Designing a nanobody against the UPF0235 protein Thena_0803

This site on the bacterial UPF0235 protein Thena_0803 asks a binder to deal with mixed chemistry. Hydrophobic helix side chains lie among lysines and acidic residues, next to a strand with backbone groups available for hydrogen bonding.

Target sequence: MDYKIELKVTPNAKKESIEIKDGKIYCKVSAPPEDGKANRRVIELISEFFDCKRKDVEIFSGEKSKNKILLIKSENIFKKIKGWEQ

Starting nanobody (VHH): QVQLVESGGGLVQAGGSLKVSCAASGRTISDYNMAWFRQAPGKEREFVSGILWGLLTAYADSVKGRFTISRDNTKNTVSLQMDSLKPEDTAVYYCAATGPDLDDPLLPEDWKYWGQGTQVTVSS

Predicted starting complex, target first:
């Protein structure tokens, strides 16, 4: 199964974080937005948060936007989302 | 406690498109896991696509890249846009809902509420 999640990215943040509110994931990264730096850091944080491989996380749309859709090819995201709601 | 009614099924030629919709009443869909299942004659009911925990959209491998699930909380509806249809997509399409303690979205028995289904027929 393929999974898609919506994401709002804040680059140049002082503290990195992942927060889930109102059915949306808010991701703060310290990396700047230029040259794909923020995008690479987003993939790292999301893969770590959902305990999946970086290869299994792709930007599906919004590569140059703070509003992104990620494509995730790992069943771990389903289990992590379920467990996170506990 | 939630009631589901599918619509939009019909006959379409291979390569065509069709949109099926599920209207929910009694409760808001934002409180539920929502999915589309389908059942072809002589086969078991199978998961097609879902919106899980208001966050995650999931697609079966057989439909990925061709189908798009969406919801409209204002109209309390869930829809499935089906593009590049194949004869293998011929089935009764069911809307399903269940509460937040869903264990396995692929298992029909984990889904508590079901619509009556809408027939989709894809001819070559």

Numbering runs sequentially along each chain and follows no antibody scheme. All structures and outcomes here are computed, and no affinity has been measured.

At the start, the nanobody's CDR2 covers the target's helix residues Ile77, Phe78, Ile81, Lys82 and Glu85 and pairs with its strand at Asp2 and Lys4. CDR3 and the framework also contribute. Each design is compared with the working design, the best so far, which is initially the starting nanobody. Mutated positions always belong to the nanobody.

With D103I, predicted affinity is lower. Asp103 in CDR3 packs against the target's Lys82 and forms a salt bridge with it, which isoleucine cannot do. The variant has no reliable modelled pose, so the cause remains uncertain.

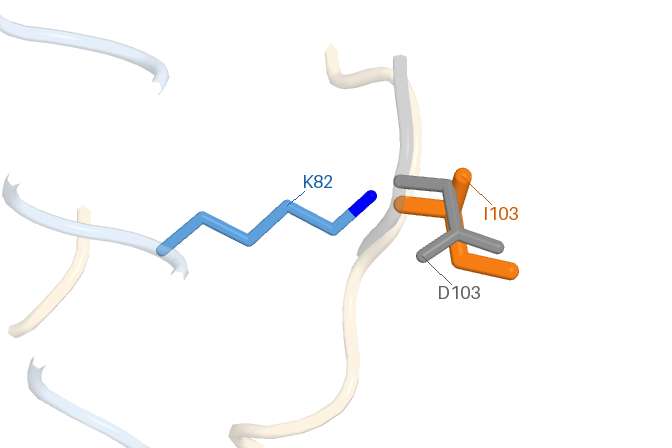
D103I near Lys82, with the old side chain in gray, the new one in orange and the target in blue. Only one of the repeated predictions is pictured each time, with dashes for its possible hydrogen bonds; the description keeps to bonds found in a majority of the models.

D103Y is also expected to be a weaker binder. Tyrosine replaces the small charged partner of the target's Lys82 with a bulky ring. Again the complex cannot be modelled with confidence, and the starting sequence stays.

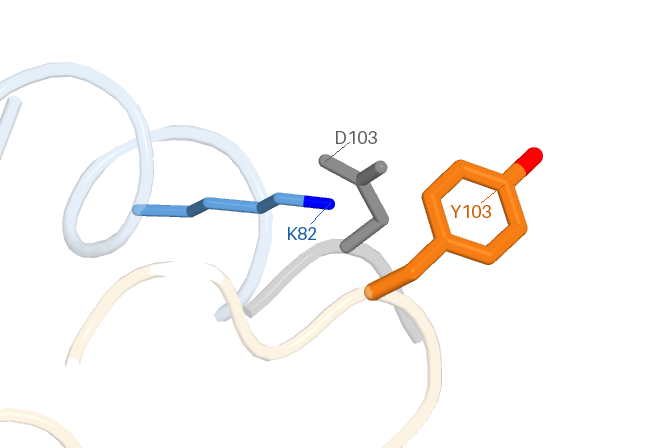
D103Y beside the target's Lys82.

Computed binding goes down with L52H+A58G+P100T+P105S. Leu52 and Pro105 originally rest on the target's Phe78, Ala58 meets Tyr3, and Pro100 only grazes Glu85. The replacements are more polar or smaller and may weaken this packing, but no dependable pose shows their individual effects.

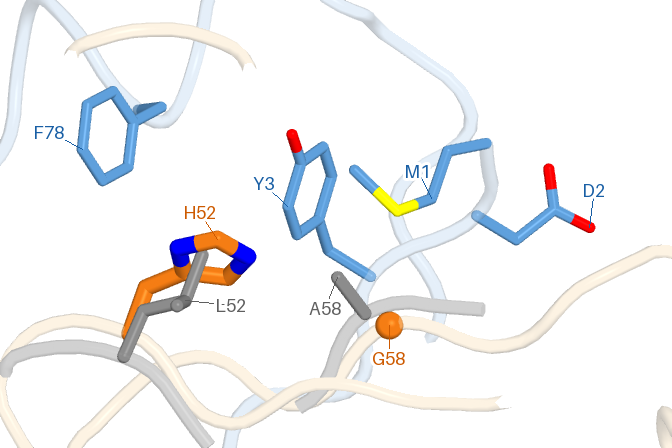
A58G and L52H with target residues Met1, Asp2, Tyr3 and Phe78.

L52D+W53F+G54K+T57E is predicted to diminish binding. It puts a charge where Leu52 meets the target's Phe78, removes the ring NH with which Trp53 can hydrogen-bond to Glu85, and adds charges near Gly23 and the paired strand. The pose is too uncertain to single out a cause.

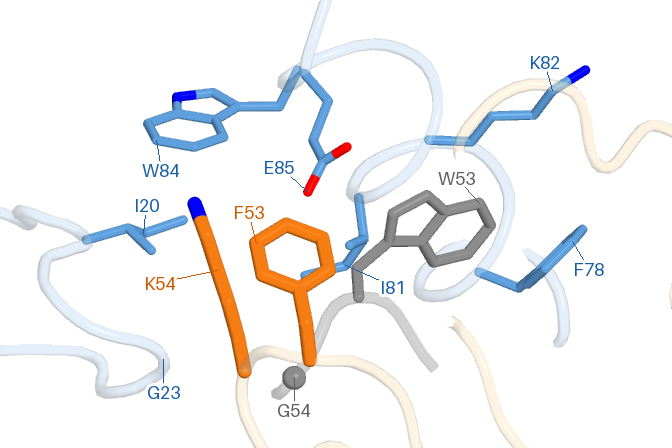
W53F and G54K, laid onto the earlier design's pose, near target residues including Gly23, Phe78, Ile81 and Glu85.

W53Y gives much higher predicted affinity and becomes the working design. Like tryptophan, this CDR2 tyrosine lies against the target's Phe78, Ile81, Lys82 and Glu85, although the hydrogen bond to Glu85 disappears. Elsewhere, the nanobody's Tyr59 gains packing on Lys4, and its Leu102 gains a backbone hydrogen bond to Lys82. The smaller ring may let the surrounding loops settle more closely onto the target.

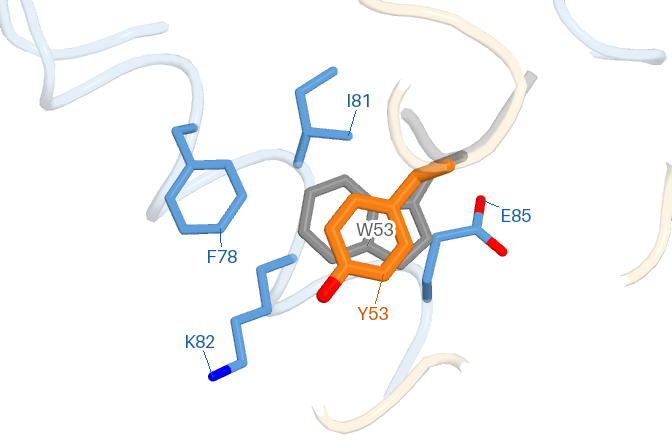
W53Y among the target's Phe78, Ile81, Lys82 and Glu85.

Computed binding falls sharply with N33D. Asn33 in CDR1 has no lasting contact with the target, yet the aspartate variant yields no trustworthy pose. The contacts do not explain this, though a new charge might disturb the nanobody's own loops.

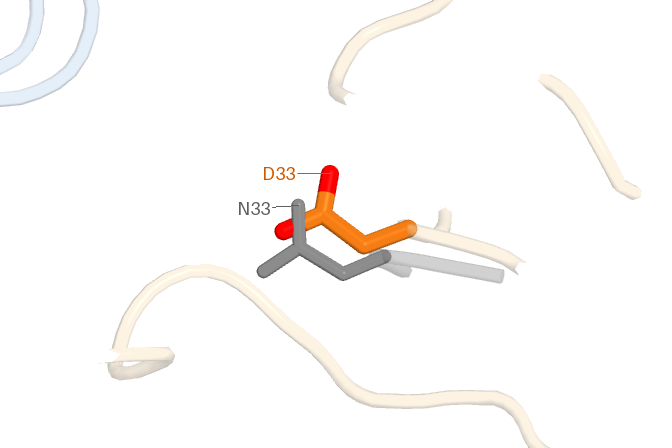
N33D, with no target residue close enough to be drawn.

L52I+A58I+Y59M+L102F is expected to be a much weaker binder. Ile52 and Phe102 preserve contact with the target's Phe78, and Ile58 reaches Met1 as well as Tyr3. Met59 keeps the backbone pairing with Asp2 but gives up the packing on Lys4, while the nanobody's Tyr53 loses Phe78. These losses may outweigh the added contacts around Met1.

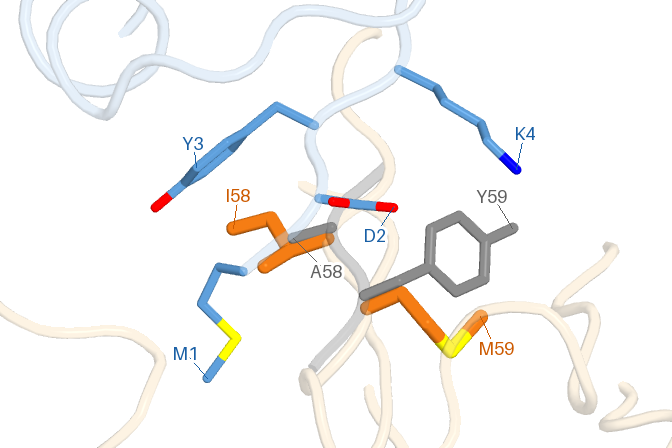
A58I and Y59M along target residues Met1, Asp2, Tyr3 and Lys4.

Y53G makes predicted affinity much lower. Without the ring, position 53 leaves the target's Phe78 and Lys82 and only brushes Ile81 and Glu85. This single mutation suggests that covering the helix here matters a great deal.

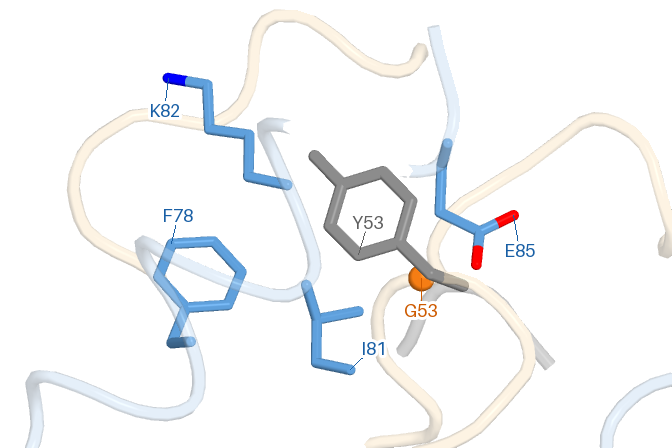
Y53G facing the target's Phe78, Ile81, Lys82 and Glu85.

Y53R is predicted to diminish binding greatly as well. Arginine still packs on the target's Phe78, Ile81 and Lys82 and adds a salt bridge to Glu85, but the nanobody's Leu102 loses its backbone hydrogen bond to Lys82. A flexible cation beside that lysine seems a poor substitute for the ring. With both tryptophan and arginine, a polar bond to Glu85 fails to match tyrosine's fit.

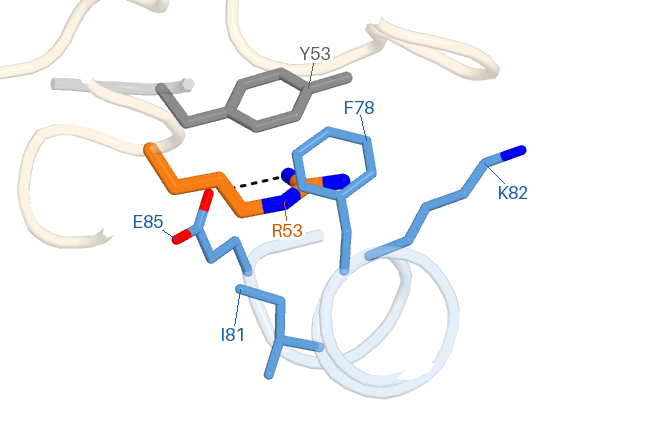
Y53R with the target's Phe78, Ile81, Lys82 and Glu85.

With T57Q, computed binding goes up substantially, and the mutation joins W53Y in the working design. Thr57 in CDR2 pairs backbone to backbone with the target's Lys4 and makes a further hydrogen bond to that backbone. Glutamine keeps the pairing and trades the extra bond for packing on Lys4 and a hydrogen bond to Glu6. Its longer, neutral side chain probably suits these oppositely charged neighbours. The nanobody's Leu55 also gains contact with Ile25.

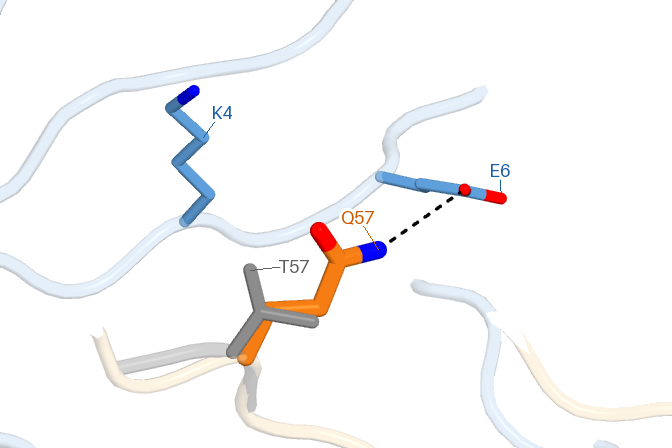
T57Q next to the target's Lys4 and Glu6.

Predicted affinity is far lower for L55M+Y59T+L102D+D103E. Met55 retains the target's Ile20, Gly23, Ile25 and Ile81 but loses Lys24. Thr59 no longer packs on Lys4, Asp102 no longer packs on Phe78, and Glu103 fails to keep the salt bridge to Lys82. Reduced packing on both strand and helix is a plausible cause, though the mutations cannot be separated.

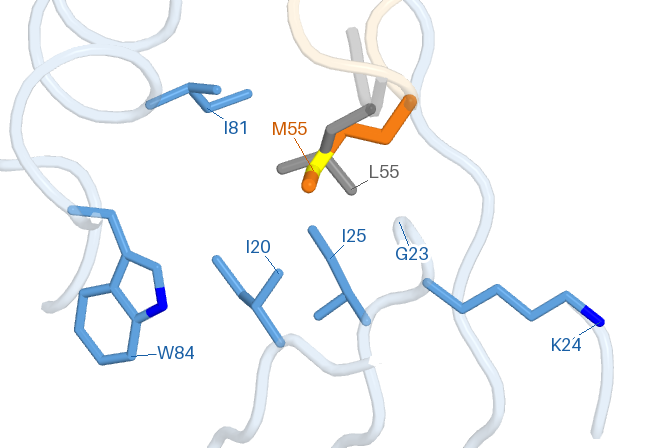
L55M near target residues including Ile20, Gly23, Lys24, Ile25 and Ile81.

D103T leaves computed binding essentially unchanged, and the working design keeps its aspartate. Threonine gives up the salt bridge and makes only glancing contact with the target's Phe78 and Lys82. The bridge therefore appears dispensable here. The earlier results with isoleucine and tyrosine may reflect their greater bulk, or the different sequence in which they were tried.

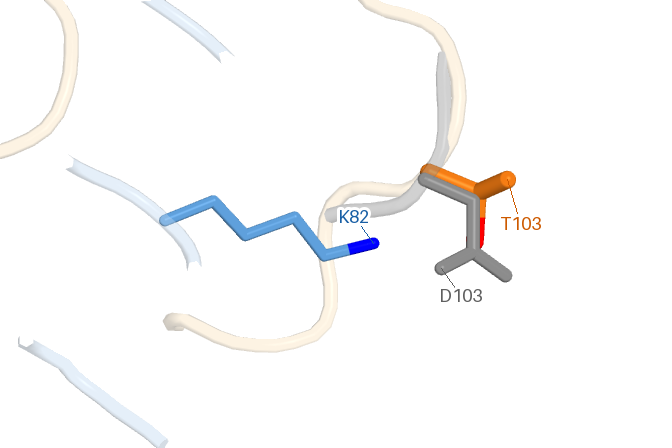
D103T beside the target's Lys82.

Y53S+Y59D+D103A+P105E is expected to bind far more weakly. Ser53 hydrogen-bonds to the target's Glu85 and Asp59 forms a salt bridge with Lys4, while Ala103 drops the bridge to Lys82. Position 53 no longer covers Phe78, Ile81 or Lys82, Glu105 abandons proline's contacts with Met1 and Phe78, and the nanobody's Leu55 leaves Ile20 and Ile25. The new polar bonds apparently cannot repay so much lost packing.

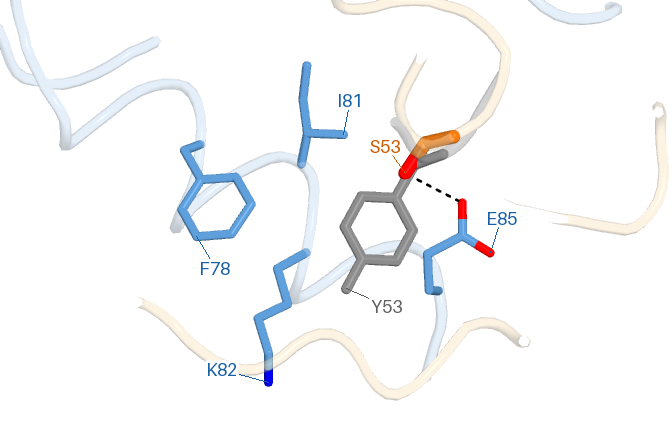
Y53S opposite the target's Phe78, Ile81, Lys82 and Glu85.

Computed binding goes down steeply with L55M+L56M+P105Y+L106I. Met56 adds the target's Ile5 to leucine's contacts, and Tyr105 adds packing and a hydrogen bond with Tyr3. However, Met55 loses Ile20 and Lys24, and Ile106 nearly lets go of Met1. With gains and losses mixed, the contacts do not readily explain the size of the drop.

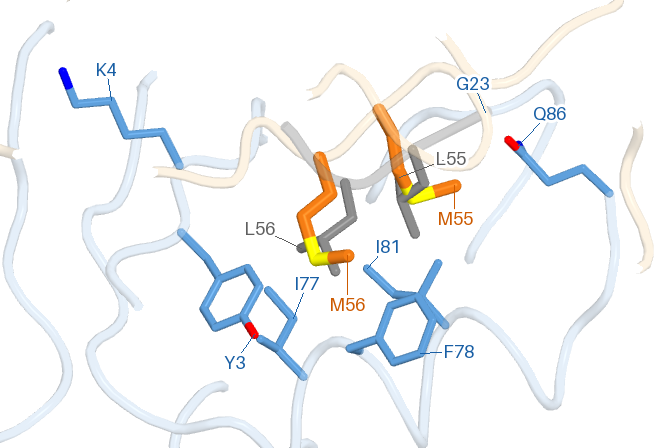
L55M and L56M near target residues including Tyr3, Gly23, Ile77, Phe78 and Ile81.

Predicted affinity is about the same with D110S, which is not kept. Neither aspartate nor serine at this CDR3 position holds a contact with the target, consistent with the lack of effect.

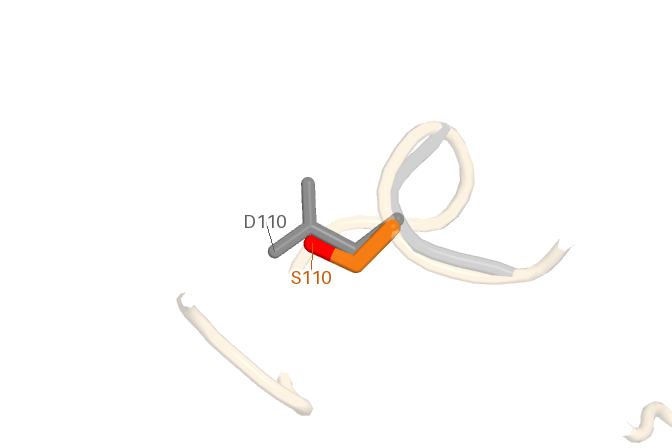
D110S, with no target residue near enough to show.

L56E is predicted to diminish binding severely. Leu56 in CDR2 sits among the target's Tyr3, Ile77, Phe78 and Ile81, where strand meets helix. No convincing pose emerges for glutamate, probably because burying a carboxylate among these side chains strips away its water without supplying a countercharge.

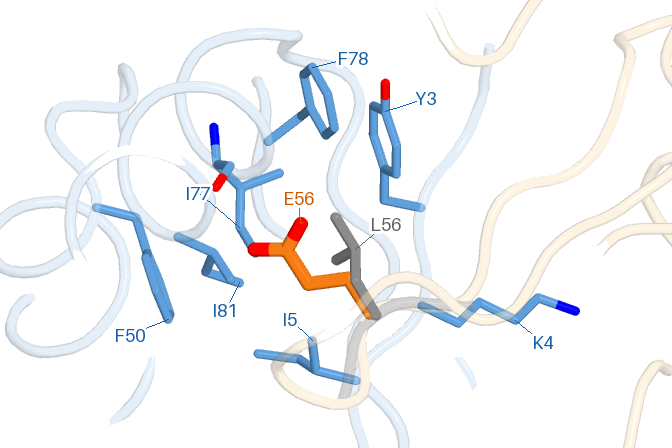
L56E, laid onto the earlier design's pose, among target residues including Tyr3, Ile77, Phe78 and Ile81.

For Y53F+G54R+L55G+Q57E, predicted affinity is much lower. Phe53 stays on the helix but loses the target's Glu85, and Arg54 only skims Asp22. Gly55 forfeits all of leucine's packing, and the nanobody's Leu56 shifts from Ile77 and Phe78 toward Ile5. Glu57 keeps only the backbone pairing, perhaps because it is repelled by Glu6. Much of the CDR2 interface changes at once, so no one mutation can be blamed.

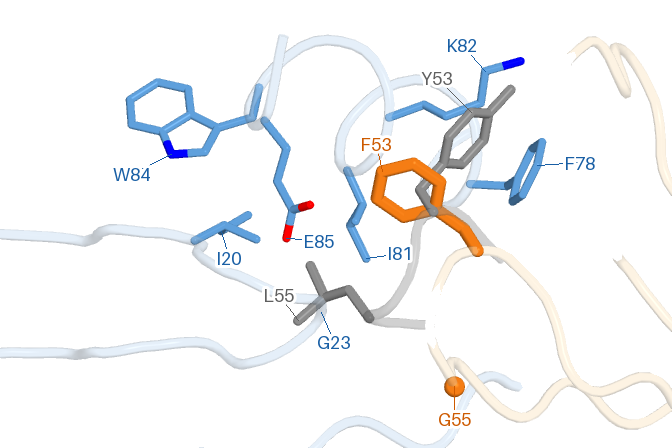
Y53F and L55G near target residues including Ile20, Gly23, Phe78, Ile81 and Glu85.

L55I+P100L+D103T+P105M is predicted to boost binding and becomes the working design. Ile55 loses the target's Lys24 but holds Ile20, Gly23, Ile25 and Ile81. In CDR3, Leu100 packs on Glu85, where proline had no stable contact, and Met105 adds Tyr3 to Met1 and Phe78. Thr103 replaces the salt bridge with a backbone hydrogen bond to Lys82. Broader CDR3 packing may account for the gain, but only D103T has been tried alone, with little effect.

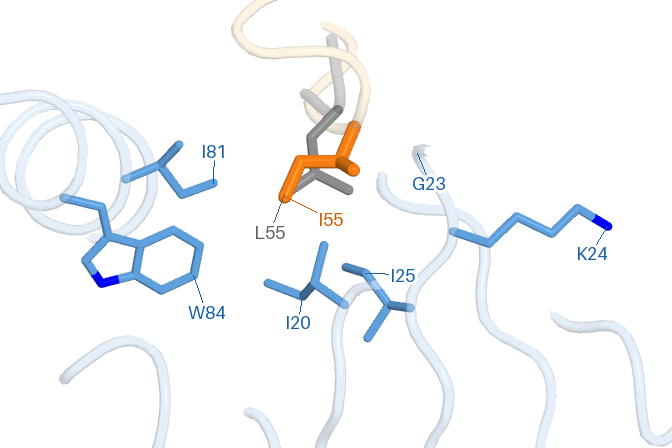
L55I near target residues including Ile20, Gly23, Lys24, Ile25 and Ile81.

The best design overall is W53Y+L55I+T57Q+P100L+D103T+P105M. Its interface is modelled with confidence, and it is expected to be a much stronger binder than the starting nanobody.

Final sequence: QVQLVESGGGLVQAGGSLKVSCAASGRTISDYNMAWFRQAPGKEREFVSGILYGILQAYADSVKGRFTISRDNTKNTVSLQMDSLKPEDTAVYYCAATGLDLTDMLLPEDWKYWGQGTQVTVSS

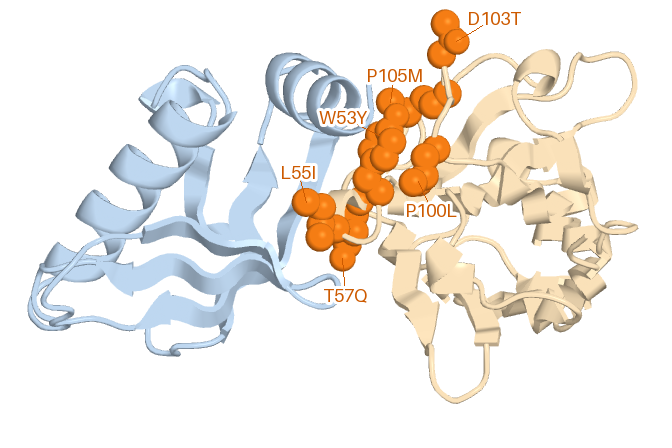
The whole final complex, with the target in pale blue, the nanobody in pale orange and side chains that differ from the start as orange spheres.

The predictions favor a binder whose CDR2 covers the hydrophobic face of the helix while pairing with the strand. Position 53 does best with tyrosine across the target's Phe78, Ile81, Lys82 and Glu85. Position 56 suits a hydrophobic side chain such as leucine between Tyr3 and the helix, and position 57 favors neutral glutamine, long enough to lie along Lys4 and reach Glu6. With less direct evidence, the better designs have leucine at 52 on Phe78, leucine or isoleucine at 55 against Ile20 and Ile25, and tyrosine at 59 against Lys4.

In CDR3, the predictions accept aspartate or threonine at 103 and, as part of a combination, favor leucine at 100 and methionine at 105, with Leu106 remaining on the target's Met1. They argue against an acid at 33 or 56, glycine or arginine at 53, and isoleucine or tyrosine at 103. More broadly, they disfavor giving up close packing to gain a salt bridge or hydrogen bond.